The target was a cupin domain-containing protein from Hyphomicrobiales, possibly one domain of the full protein: MAWQVCARSKSGEEGSTMSDGSKKVAGVLKAADVTTFKGDPNIYTGQVLANRLGYAEHPEGLTLHLVTFFDGACTNWHIHPAGQILHVTTGVGQFQREGEEVVTLLPGDTVTIEPNVRHWHGAAKGQLFAHLAINGDKAPQWFEQVDRS

The starting design was a 94-residue minibinder: MSEEERRERIAREANRELEALALRFFNGEAEPGDVERLFEAARNSTRGVPYPVEDEDGEIAFWVTAKLPGGLQIFLFFDEDLRLLEAYSADYAR

The site lay largely on the target's β-strands. The binder's first strand and the following loop ran along target residues Ala31 to Lys38, pairing backbone to backbone with Thr36. Its other strands laid Trp63, Phe75, Phe77 and Tyr88 across a mostly hydrophobic patch formed by the target's Leu49, Phe70, Thr90 and Leu128. All structures and binding effects described here were computed, and none was measured. Each variant was built on and compared with the reference, the best design up to that point.

Y88H was predicted to bind about as well as the starting design, which remained the reference. On the binder's fourth strand, histidine lay against the target's Phe70 and Leu128 just as tyrosine had, though the pose moved. A smaller, more polar ring apparently covered this patch adequately.

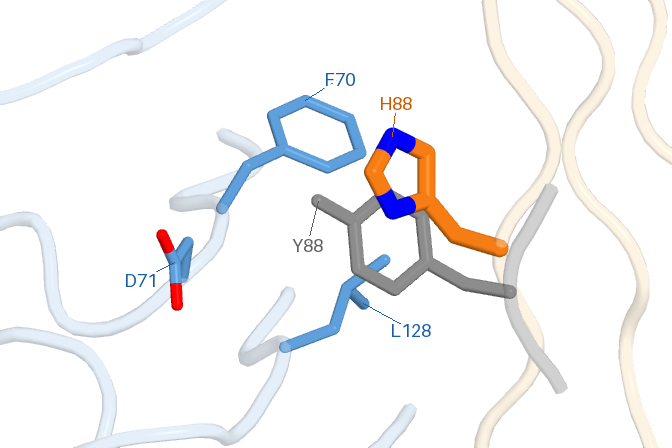
Close-up of Y88H with target Phe70, Asp71 and Leu128, showing the old side chain in gray, the new one in orange and target residues in blue. Here and below, any dashes link polar atoms that lie close in one sampled model; the description keeps to bonds found in a majority of the models.

D91L was predicted to improve binding and became the reference. This fourth-strand residue made a backbone hydrogen bond to the target's Gly91 both before and after. The pose shifted, but leucine gained no contact that would explain the improvement. One possibility is that its greater preference for β-strands steadied the pairing.

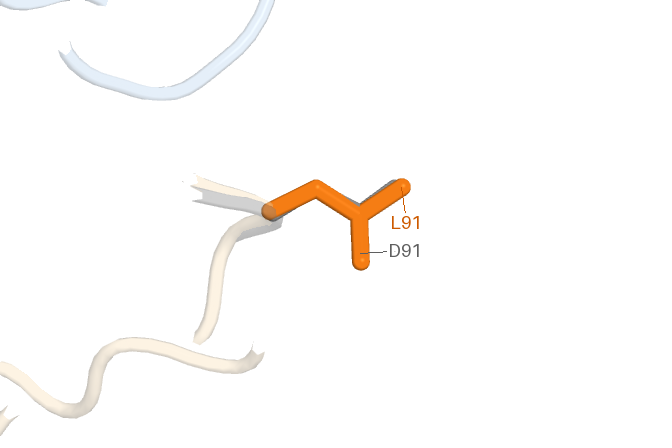
Close-up of D91L, with no target residue near enough to be drawn.

P52R was predicted to bind more tightly and was carried forward. Like proline, the first-strand arginine hydrogen-bonded through its backbone to the target's Thr36, and it also reached the target's Trp3. A long arginine side chain can lie along an aromatic ring, and removing proline may also have eased the strand's geometry.

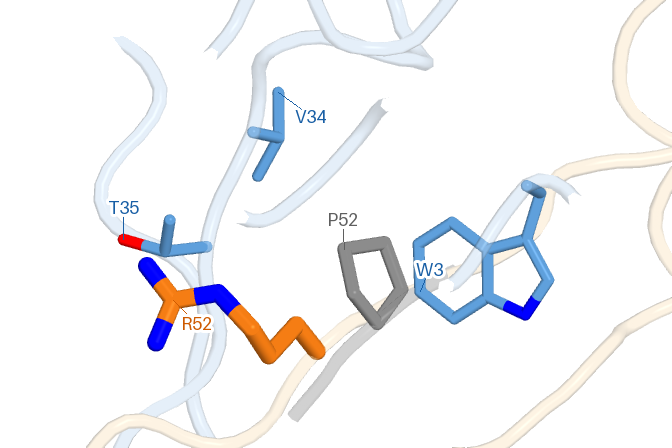
Close-up of P52R beside target Trp3, Val34 and Thr35.

F62Y was predicted to impair binding severely and was dropped. Phe62, on the binder's second strand, had rested against the target's Trp3, whereas tyrosine found no lasting partner. In the altered pose, binder Ala90 met target Leu128, but binder Phe77 left it, and binder Ile60 and Glu86 lost target Phe70. The added hydroxyl seems to have been hard to accommodate, with effects well beyond its own position.

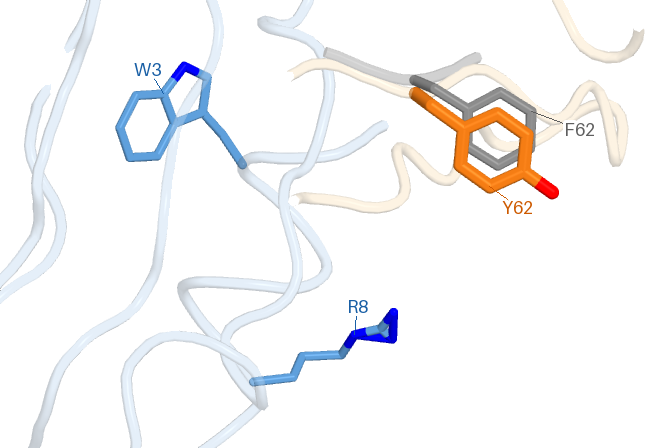
Close-up of F62Y with target Trp3 and Arg8.

With W63P, predicted binding was far weaker, and the reference stood. The second-strand tryptophan had hydrogen-bonded to the target's Thr36 and packed against both Thr36 and Leu49. The variant could not be placed reliably on the target. Proline lacks the broad ring and its hydrogen-bond donor, and it also tends to disrupt strands, so either defect could have mattered.

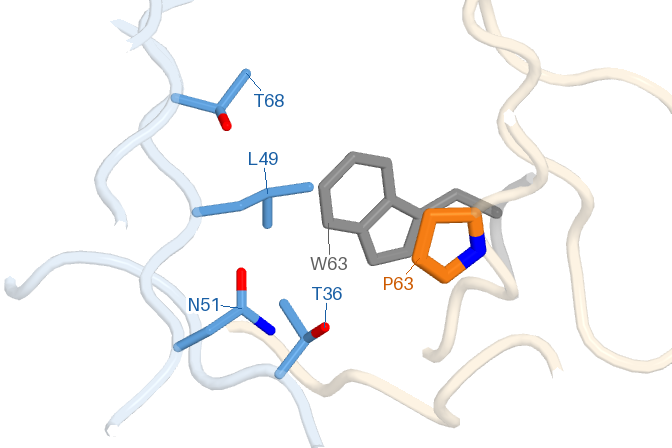
Close-up of W63P laid onto the reference pose, with target Thr36, Leu49, Asn51 and Thr68.

Y88L left predicted binding essentially unchanged and was not kept. Leucine retained tyrosine's contacts with target Phe70 and Leu128, suggesting that this position needed some bulk but no aromatic ring. Elsewhere, binder Tyr51 and Val53 gained target Asn51 and Lys38, respectively, while binder Phe77 and Glu86 lost target Leu128 and Phe70.

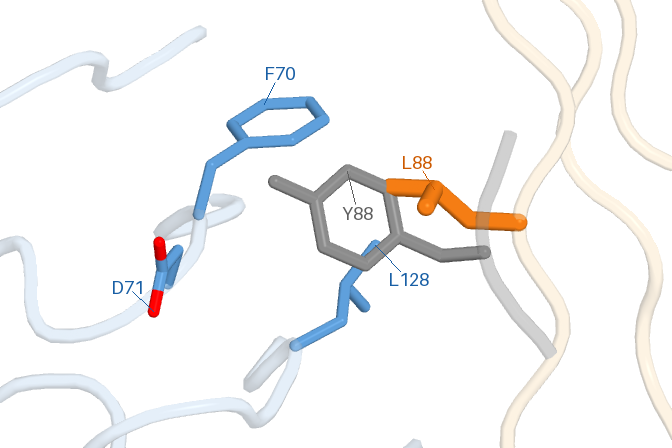
Close-up of Y88L with target Phe70, Asp71 and Leu128.

W63T/Y88V was predicted to bind much worse and was discarded. It shrank both the tryptophan over target Thr36 and Leu49 and the tyrosine over target Phe70 and Leu128, and no dependable pose emerged. Threonine and valine both suit strands, so lost packing is a likelier cause than a broken strand. Earlier variants cast more suspicion on position 63, although neither substitution was tested alone.

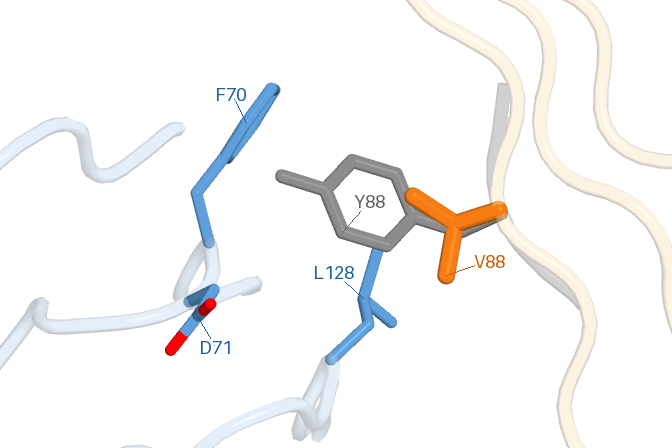
Close-up of Y88V laid onto the reference pose, with target Phe70, Asp71 and Leu128.

G58S was predicted to tighten binding and gave a new reference. The loop glycine had only grazed the target's Lys38, whereas serine settled against it. As the pose adjusted, binder Tyr51 reached target Asn51, and binder Glu54 gave up packing on target Thr35 while forming a salt bridge with target Arg52. A small polar side chain plausibly suited the lysine and made the loop less flexible.

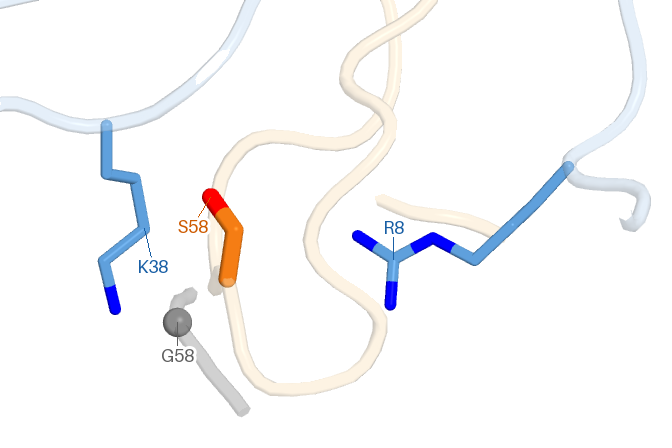
Close-up of G58S with target Arg8 and Lys38.

P50V made no appreciable difference to predicted binding, so the reference was retained. This first-strand proline had only brushed the target's Ala32, and valine held no consistent contact. With a change in pose, binder Tyr88 packed against target Asp71 and hydrogen-bonded to its backbone, while binder Tyr51 lost target Asn51. Position 50 appeared peripheral.

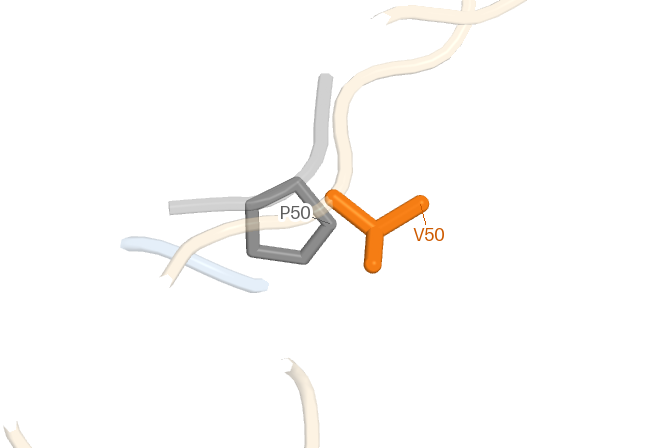
Close-up of P50V, with no target residue within drawing range.

For V53Q/E59Q, binding was predicted to be far weaker, and the pair was rejected. Both residues sat in the loop after the binder's first strand, where Val53 had packed on the target's Thr36 and Glu59 had no regular target partner. The variant's placement was uncertain. Replacing a compact hydrophobic group beside the backbone pairing may have been costly, but the lost charge at position 59 could also have contributed.

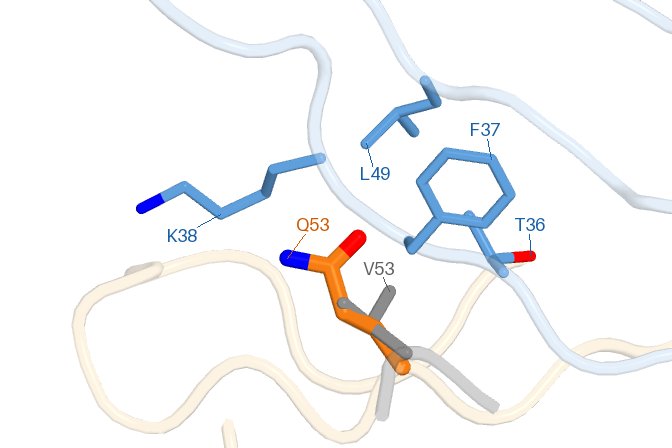
Close-up of V53Q laid onto the reference pose, with target Thr36, Phe37, Lys38 and Leu49.

I60V was predicted to bind much like the reference and was set aside. The loop isoleucine had packed on the target's Phe70, while the shorter valine only skimmed Gln47, Leu49 and Phe70. The pose moved, and binder Tyr88 again picked up packing and a hydrogen bond at target Asp71. Either the isoleucine contact mattered little or these gains offset its loss.

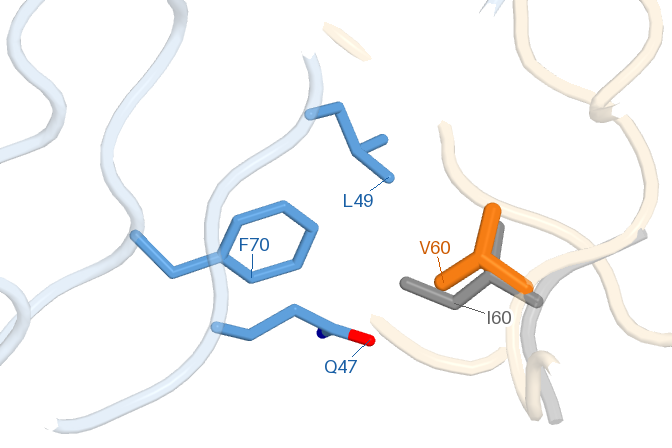
Close-up of I60V with target Gln47, Leu49 and Phe70.

F77L/Y88H was predicted to bind better, and both substitutions entered the reference. On the binder's third strand, Phe77 had touched target Leu49, Phe70 and Leu128, whereas leucine touched only Phe70. His88 preserved the tyrosine's contacts with target Phe70 and Leu128. In the new pose, binder Glu54, Trp63 and Phe75 gained packing on target Thr36, Phe70 and Thr68, respectively, while binder Ile60 and Glu86 left Phe70. Smaller side chains may have let their neighbors sit closer. Y88H alone had been neutral in the starting design, which hints at a role for F77L, but the benefit may have required both.

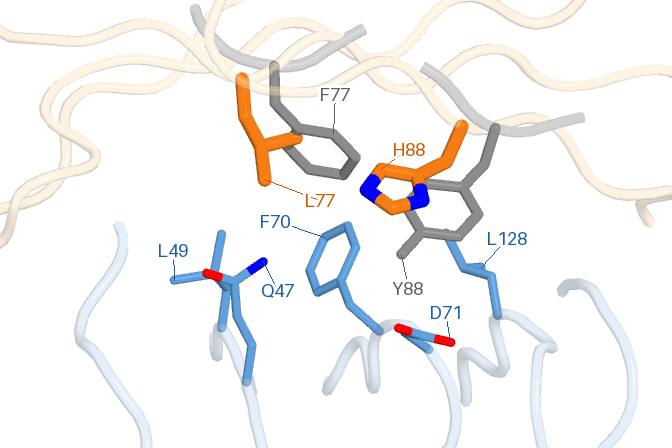
Close-up of F77L/Y88H with target Gln47, Leu49, Phe70, Asp71 and Leu128.

E54Q had little effect on predicted binding and was not adopted. The loop glutamine kept the backbone hydrogen bond to target Thr36 and the packing on target Phe37. With the pose shifted, it lost the packing on Thr36 and the salt bridge to target Arg52, but hydrogen-bonded to target Thr35. The negative charge therefore looked dispensable.

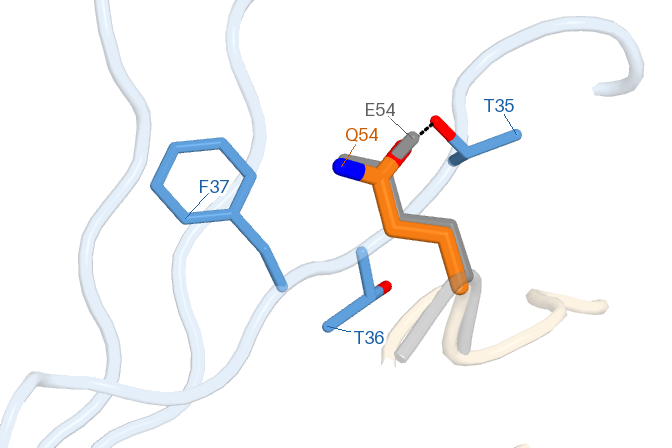
Close-up of E54Q with target Thr35, Thr36 and Phe37, the earlier binder laid onto the new pose.

L77G was predicted to weaken binding drastically, leaving the reference in place. The third-strand leucine had packed against target Phe70, and without it no credible pose was found. Glycine probably left a hollow in the hydrophobic face and loosened the strand. The position had accepted a smaller side chain, but apparently still needed one.

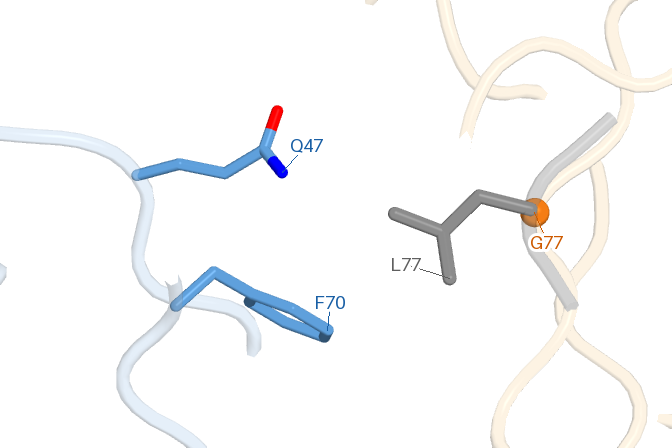
Close-up of L77G laid onto the reference pose, with target Gln47 and Phe70.

R43A/W63H was predicted to bind far worse and went no further. Arg43, in the binder's second helix, had made only glancing contact with target Met18 and Ala32, whereas Trp63 hydrogen-bonded to target Thr36 and spanned Thr36, Leu49 and Phe70. The variant had no trustworthy pose. Histidine can donate a hydrogen bond but covers much less surface, making it the likelier cause, though R43A cannot be excluded.

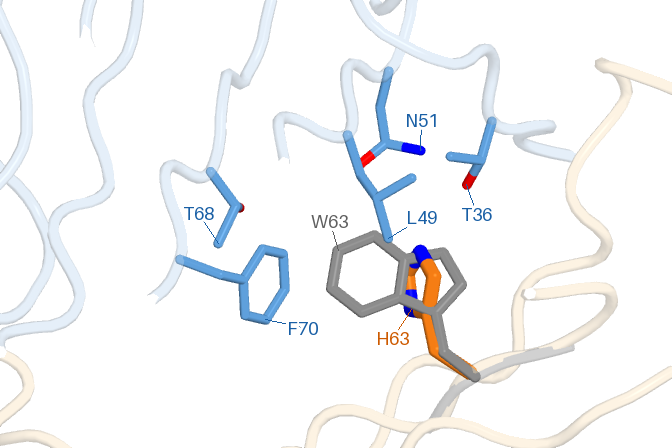
Close-up of W63H laid onto the reference pose, with target Thr36, Leu49, Asn51, Thr68 and Phe70.

E54M/A90I greatly impaired predicted binding and was not retained. In the loop, methionine kept the backbone bond to target Thr36 and packed on target Ser9, Thr35 and Phe37, without the salt bridge. On the fourth strand, isoleucine touched target Gly91 as well as alanine's partner, Leu128. The pose changed: binder Leu91 lost its backbone bond to target Gly91, binder Gln73 stopped packing on target Thr90, and binder Phe75 traded target Thr68 for Phe70. The bulkier isoleucine may have pried this edge apart, although the two substitutions were not separated.

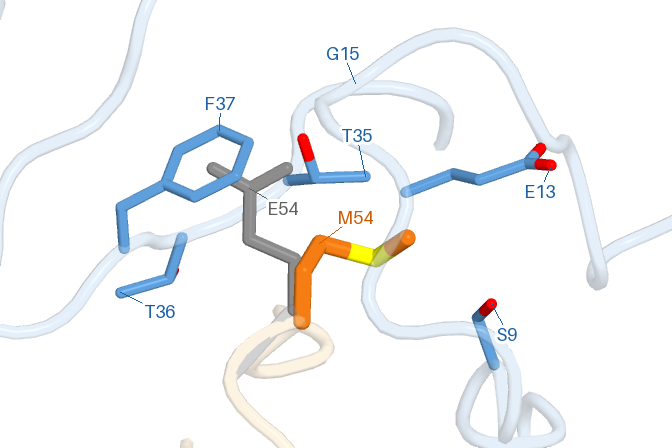
Close-up of E54M with target Ser9, Thr35, Thr36 and Phe37, the earlier binder laid onto the new pose.

F75Y/A93L was predicted to bind much more weakly, and the reference was kept. On the third strand, tyrosine retained target Thr90 and Leu128 but lost Thr68. Near the binder's C-terminus, Ala93 had made a backbone hydrogen bond to target Thr89 and packed on target Pro107, and leucine sustained neither. Binder Glu54 also lost its packing on target Thr36 as the pose moved. A hydroxyl in the hydrophobic patch, crowding at the chain end, or both could have been responsible.

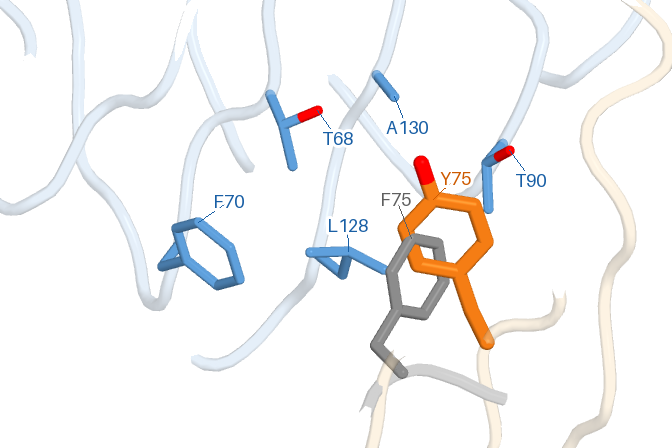
Close-up of F75Y with target Thr68, Phe70, Thr90, Leu128 and Ala130.

E54A was predicted to bind about as tightly as the reference and did not replace it. Alanine kept the backbone bond to target Thr36 and the contact with target Phe37, while giving up the packing on Thr36 and the salt bridge to target Arg52. As with glutamine, this suggested that the loop position contributed mainly through its backbone.

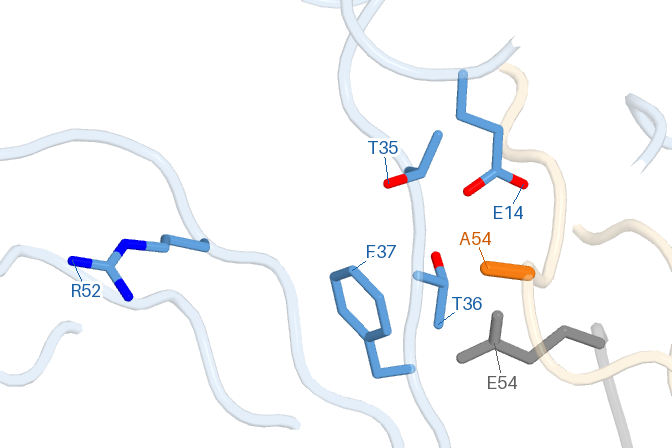
Close-up of E54A with target Glu14, Thr35, Thr36, Phe37 and Arg52.

The best design overall carried P52R/G58S/F77L/Y88H/D91L. It had a confidently modelled interface and was predicted to bind far better than the starting design.

Its sequence was: MSEEERRERIAREANRELEALALRFFNGEAEPGDVERLFEAARNSTRGVPYRVEDEDSEIAFWVTAKLPGGLQIFLLFDEDLRLLEAHSALYAR

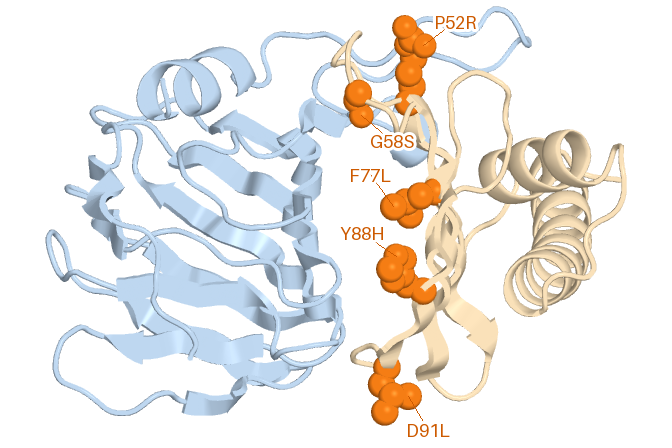
The whole final complex, with the target in pale blue, the binder in pale orange and the side chains that differ from the start as orange spheres.

The predictions favored a hydrophobic binder face held between two stretches of backbone pairing. On one side, binder residues 52 and 54 bonded to target Thr36, and on the other, binder residues 91 and 93 bonded to target Gly91 and Thr89. Arginine was preferred to proline at binder position 52, leucine to aspartate at 91, and serine to glycine at 58, beside target Lys38. The charge at position 54 appeared optional.

Between these edges, the models favored the binder's large Trp63 over target Thr36, Leu49 and Phe70, and its Phe75 over target Thr68, Thr90 and Leu128. Leucine at binder position 77 with histidine at 88 was the best pairing tried against target Phe70, although 88 also tolerated tyrosine and leucine in earlier designs. The clearest things to avoid were replacing the binder's Trp63, stripping position 77 to glycine and adding a hydroxyl to Phe62. With less certainty, since the evidence came from paired substitutions, the predictions also favored keeping the binder's Val53 and Phe75 nonpolar and its Ala90 and Ala93 small.